# Minibinder variants against epoxyqueuosine reductase QueH

The target is epoxyqueuosine reductase QueH from a Lentisphaerota bacterium. Its site is a mostly helical surface with an adjoining loop.

Target sequence: MHRASRRLLLHVCCGPCATASLERLKALGEVTLFFSNANLYPPAEYARRLDAVRRLAAHCDCALVEDTCDHDAWRAWIAGLEDEPERGERCRRCFAYSLRRAAQYAAENGFSGLTTTLTISPHKRSADILAIGQSLSPEFLDIDFKTADGFRRSLELSREYGLYRQDYCGCEFSLADRDRRHAARKA

Starting 64-residue minibinder: MPRHWSAKDRRRFQRILDLGAFVAGPDSPKYREFRDAAYRVAERMSDPDEALREVARLLLRALN

All structures and outcomes here are computed predictions, untested by experiment. Each variant is built on, and compared with, the parent sequence, meaning the best design so far. Swaps are always in the binder, and residues numbered above 64 belong to the target.

Variant 1. Helix 3 takes R to H at position 53, A to R at 56 and L to M at 59. R53 lies against target P138 and forms a salt bridge with E139, A56 grazes S135, L136 and P138, and L59 rests on S135 and L136. The variant looks like a far worse binder than the parent sequence in prediction. It cannot be placed reliably on the target, possibly in part because histidine is a poor partner for E139.

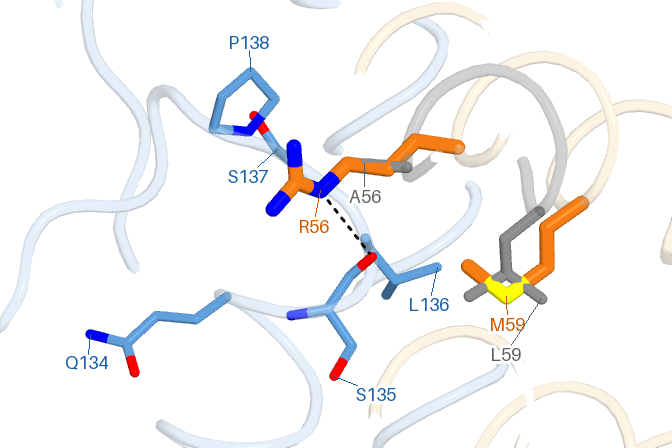
A to R at 56 and L to M at 59 beside target Q134 to P138, with old side chains gray, new ones orange and target residues blue. Throughout, dashed lines are the polar contacts of just the one model drawn; the text counts only contacts that most of the models share.

Variant 2. The swaps are F to L at position 22, R to I at 53 and L to A at 59. F22, in helix 1, lies across target E89, R92 and R93, while R53 pairs with E139 and L59 covers S135 and L136. Grafting these onto the parent sequence greatly loosens its predicted grip. No dependable binding mode emerges, perhaps because three contacting side chains shrink at once.

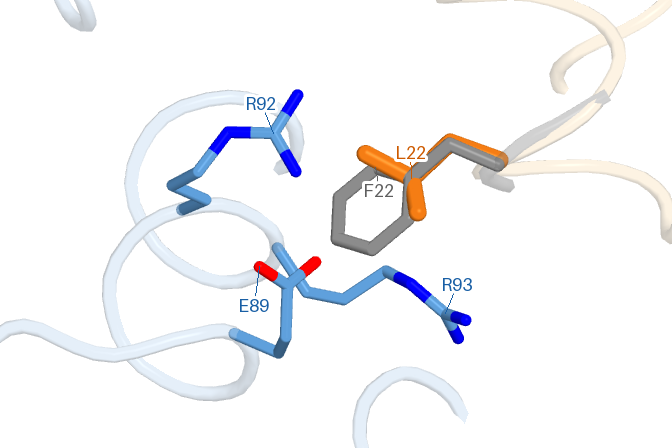
F to L at 22, overlaid on the parent's pose near target E89, R92 and R93.

Variant 3. This combines L to F at position 19, A to Q at 56 and L to N at 59. L19, in helix 1, meets target I132, S135 and L136, and L59 and, faintly, A56 share the last two. Predicted affinity falls sharply relative to the parent sequence. The binder's placement is uncertain, and polar asparagine may be a poor neighbor for L136.

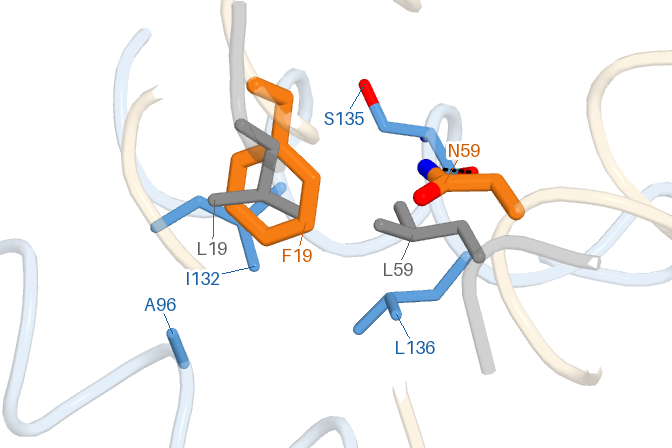
L to F at 19 and L to N at 59, with target A96, I132, S135 and L136.

Variant 4. Helix 3 takes A to R at position 56, L to N at 59 and L to V at 63. A56 and L59 face target S135 and L136, and L63 brushes W77, R100 and L136. The modelled variant looks like a much worse binder than the parent sequence. R56 hydrogen-bonds to the Q134 backbone and meets S135, S137 and P138, N59 bonds to S135, and V63 engages R100. However, binder I16 leaves S135 and L19 leaves L136, so the new bonds may not repay the disturbed packing of helix 1.

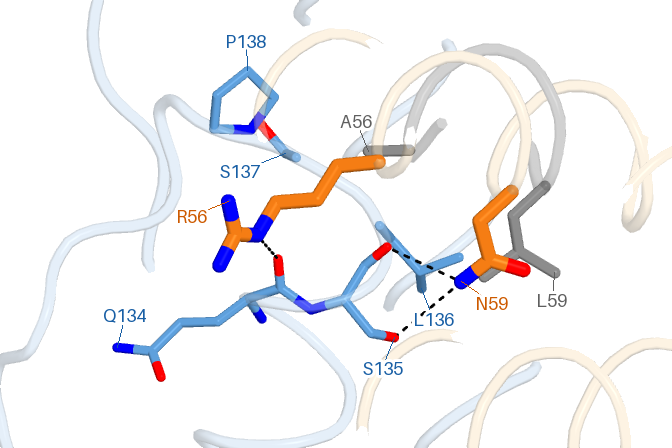
A to R at 56 and L to N at 59, with target Q134 to P138.

Variant 5. The swaps are A to I at position 56, L to W at 63 and N to L at 64. A56 and L63 only skim the target, while the terminal N64 hydrogen-bonds to R100 and Q104. Adding these to the parent sequence is predicted to weaken its grip severely. The complex is poorly defined, possibly because the added bulk crowds helix 3 off the site.

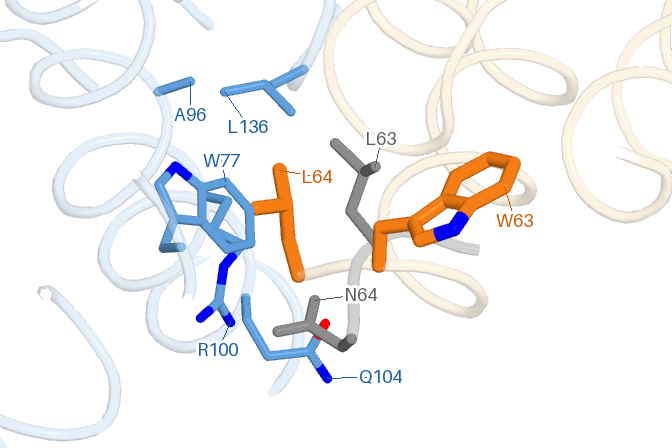
N to L at 64 and L to W at 63, overlaid on the parent's pose near target W77, R100 and Q104.

Variant 6. This combines V to L at position 23, D to E at 49 and A to Y at 56. V23, in helix 1, touches target W77, D49 has no lasting contact, and A56 hardly reaches the surface. Predicted affinity increases, and this becomes the parent sequence. L23 now spans W77, R93 and A96, with a backbone hydrogen bond to R93. Y56 bonds to the Q134 backbone and lies along S135 to P138, while E49 stays clear and binder L60 loses R100. The larger side chains at 23 and 56 probably fill spare room, though neither is tested alone.

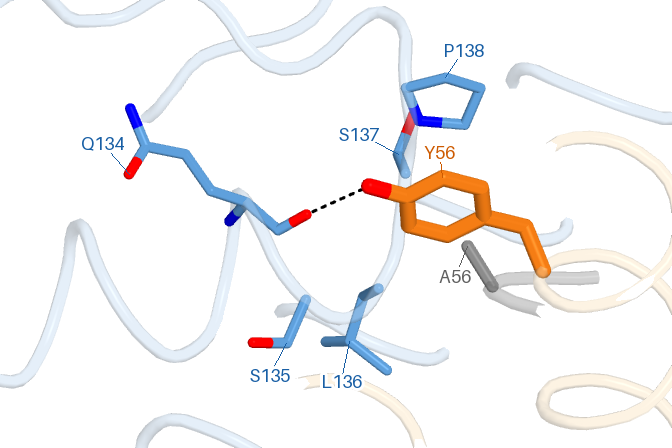
A to Y at 56, with target Q134 to P138.

Variant 7. The swaps are R to Q at position 15, S to P at 46 and Y to N at 56. R15, in helix 1, grazes target S135, loop residue S46 is off the interface, and Y56 covers Q134 to P138. In prediction, the variant looks like a worse binder than the parent sequence. Q15 brushes A131 and S135. N56 bonds to the Q134 and S135 backbones but no longer packs against S135 or L136. Although binder L59 picks up both, the result suggests that the ring's broad surface matters.

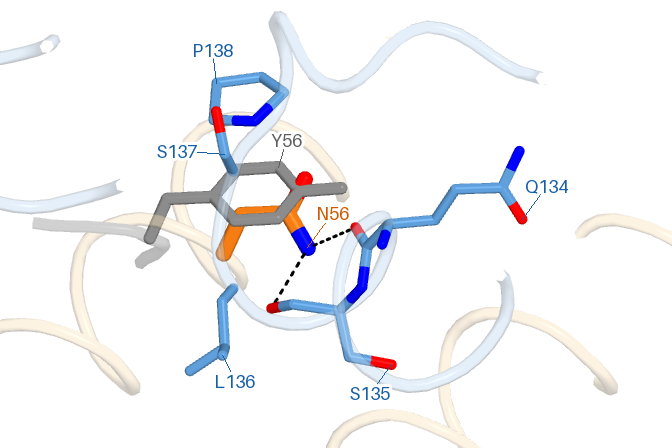
Y to N at 56, with target Q134 to P138.

Variant 8. This brings F to L at position 22, L to V at 23 and Y to Q at 56. F22 and L23 both press on target R93, and Y56 lies along S135 to P138. Grafting these onto the parent sequence greatly loosens its modelled grip. L22 stops packing against R93, V23 reaches only W77, and Q56 keeps the Q134 bond but loses S135 and L136. Thinner packing at both patches is the likely cause.

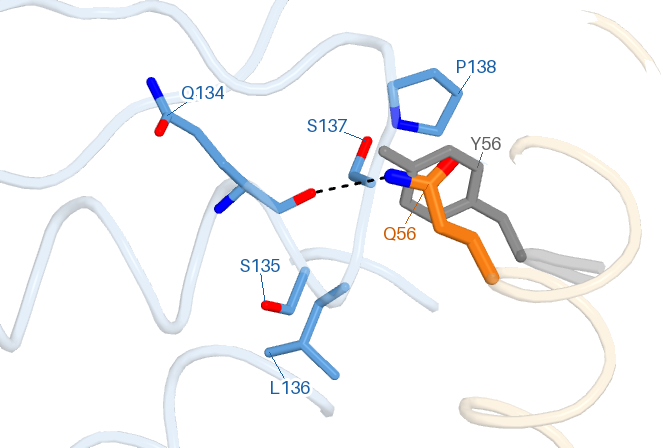
Y to Q at 56, with target Q134 to P138.

Variant 9. The swaps are L to M at position 23, L to I at 60 and L to Q at 63. L23 contacts target W77, R93 and A96, L60 sits on A103, and L63 leans on R100. Computed affinity drops steeply from that of the parent sequence. No trustworthy pose results, so contacts cannot show which swap is responsible.

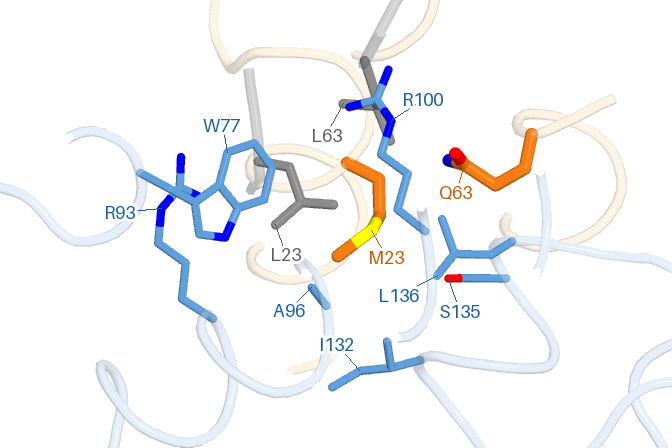
L to M at 23 and L to Q at 63, with target residues including W77, R93, A96 and R100.

Variant 10. This combines I to L at position 16, L to I at 23 and L to Y at 63. I16 skims target S135, L23 spans W77, R93 and A96, and L63 meets R100. The variant is predicted to be a far poorer binder than the parent sequence. Its docking is unresolved. Isoleucine's branch near the backbone may fit badly at 23, or tyrosine may be too large at 63.

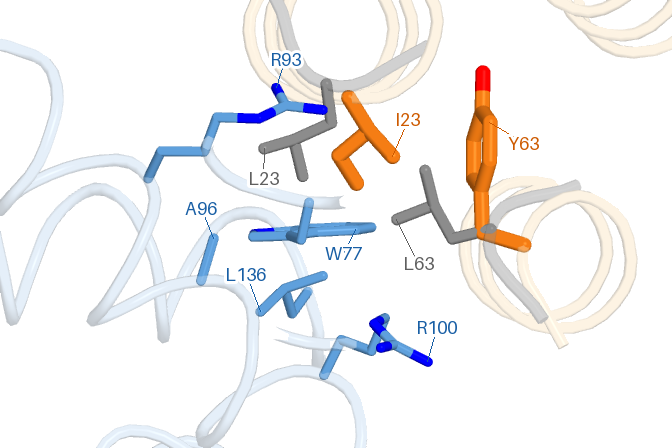
L to I at 23 and L to Y at 63, overlaid on the parent's pose near target W77, R93 and R100.

Variant 11. The swaps are F to M at position 22, R to Q at 53 and L to Q at 63. F22 covers target E89, R92 and R93, R53 pairs with E139, and L63 touches R100. Putting these into the parent sequence loosens its expected grip by a wide margin. The binder finds no reliable position, plausibly because it gives up both a ring and a salt bridge.

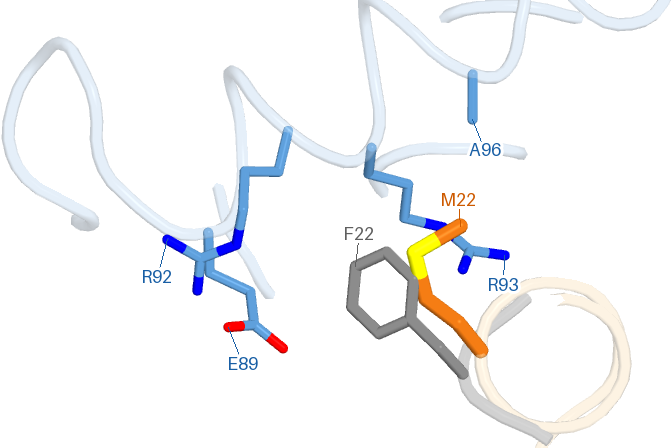
F to M at 22, overlaid on the parent's pose near target E89, R92, R93 and A96.

Variant 12. This brings I to L at position 16, L to I at 23 and R to E at 53. I16 lies by target S135, L23 by W77, and R53 by P138 and E139. Predicted affinity falls far below that of the parent sequence. The interface cannot be assigned with confidence. E53 may repel E139, but the other two swaps also occur in variant 10 and could contribute.

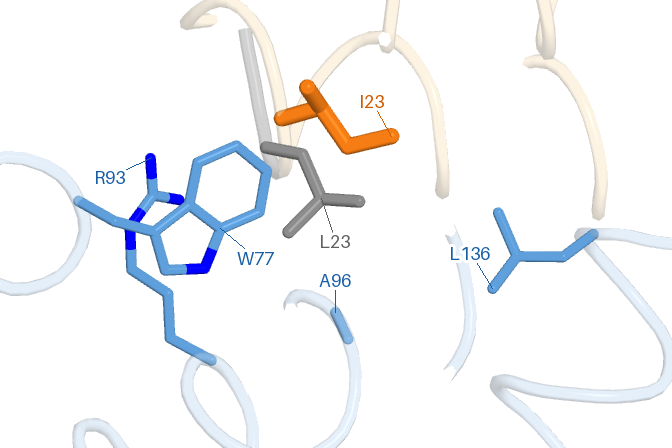
L to I at 23, overlaid on the parent's pose near target W77, R93, A96 and L136.

Variant 13. The swaps are L to F at position 19, L to V at 23 and Y to Q at 56. L19 and Y56 share target S135 and L136, and L23 reaches W77, R93 and A96. The modelled variant looks like a much weaker binder than the parent sequence. F19 adds A96, but V23 packs only against W77 and Q56 only against P138. The latter two swaps recur from variant 8, which points to lost packing as the likely cost.

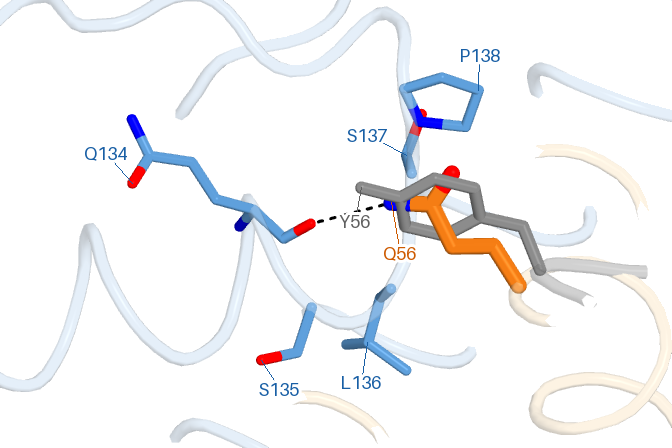
Y to Q at 56, beside target Q134 to P138.

Variant 14. This combines G to A at position 20, K to A at 30 and L to I at 63. G20 in helix 1 and K30 in helix 2 make no persistent contact, and L63 rests on target R100. Grafting these onto the parent sequence improves its predicted grip, and all three are carried forward. I63 adds a backbone hydrogen bond to R100, binder R15 gains one to S135, and N64 settles against Q104, though L23 loses A96. Both alanines stay off the target and may steady their helices, but no swap can be credited alone.

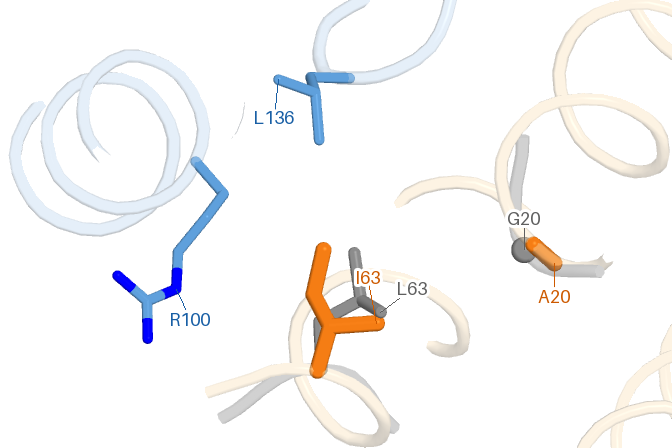
L to I at 63 and G to A at 20, with target R100 and L136.

Variant 15. The swaps are R to E at position 3, E to R at 43 and N to S at 64. R3, in a loop, and E43, in helix 2, are off the interface, while N64 bonds to target R100 and Q104. Predicted affinity is roughly maintained, and the parent sequence stays. None of the new residues holds a contact, which suggests that the terminal hydrogen bonds add little.

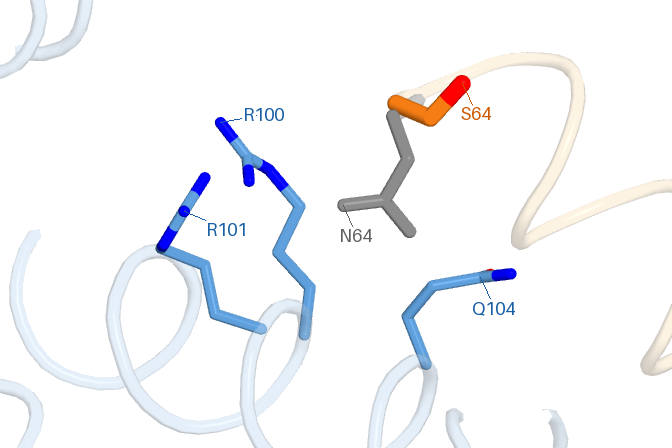
N to S at 64, with target R100, R101 and Q104.

Variant 16. This brings I to L at position 16, Y to D at 56 and L to I at 60. I16 touches target S135, Y56 covers Q134 to P138, and L60 sits on A103. The variant looks like a far worse binder than the parent sequence in prediction. No clear pose emerges. Aspartate may be too short to replace the ring, and it cannot donate a side-chain hydrogen bond to a backbone carbonyl.

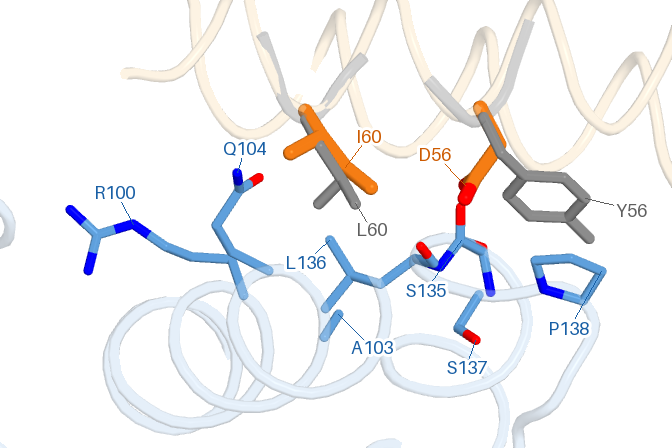
Y to D at 56 and L to I at 60, overlaid on the parent's pose near target A103 and S135 to P138.

The best design is variant 14, which is predicted to bind far better than the start and has a confidently modelled interface. It carries L23, E49 and Y56 from variant 6, plus A20, A30 and I63.

Final sequence: MPRHWSAKDRRRFQRILDLAAFLAGPDSPAYREFRDAAYRVAERMSDPEEALREVYRLLLRAIN

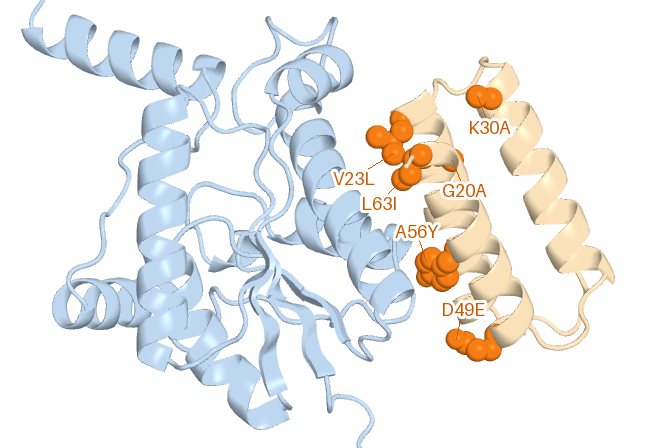
The final complex, with the target pale blue, the binder pale orange and side chains that differ from the start as orange spheres.

The predictions favor a binder that covers this site with hydrophobic and aromatic side chains from two helices. In helix 1, these are I16 and L19 around target S135 and L136, F22 across E89, R92 and R93, and L23 on W77 and R93. In helix 3, they favor tyrosine at 56 along Q134 to P138, a positive R53 opposite E139, leucine at 60 on A103 and isoleucine at 63 against R100. Position 64 appears tolerant.

The predictions disfavor variants that replace Y56 with a smaller polar residue, remove the ring at 22 or the arginine at 53, replace leucine at 23 or 59, or put an aromatic or polar residue at 63. Extra hydrogen bonds do not appear to make up for lost packing. Because the swaps always come in groups, each of these preferences is an inference.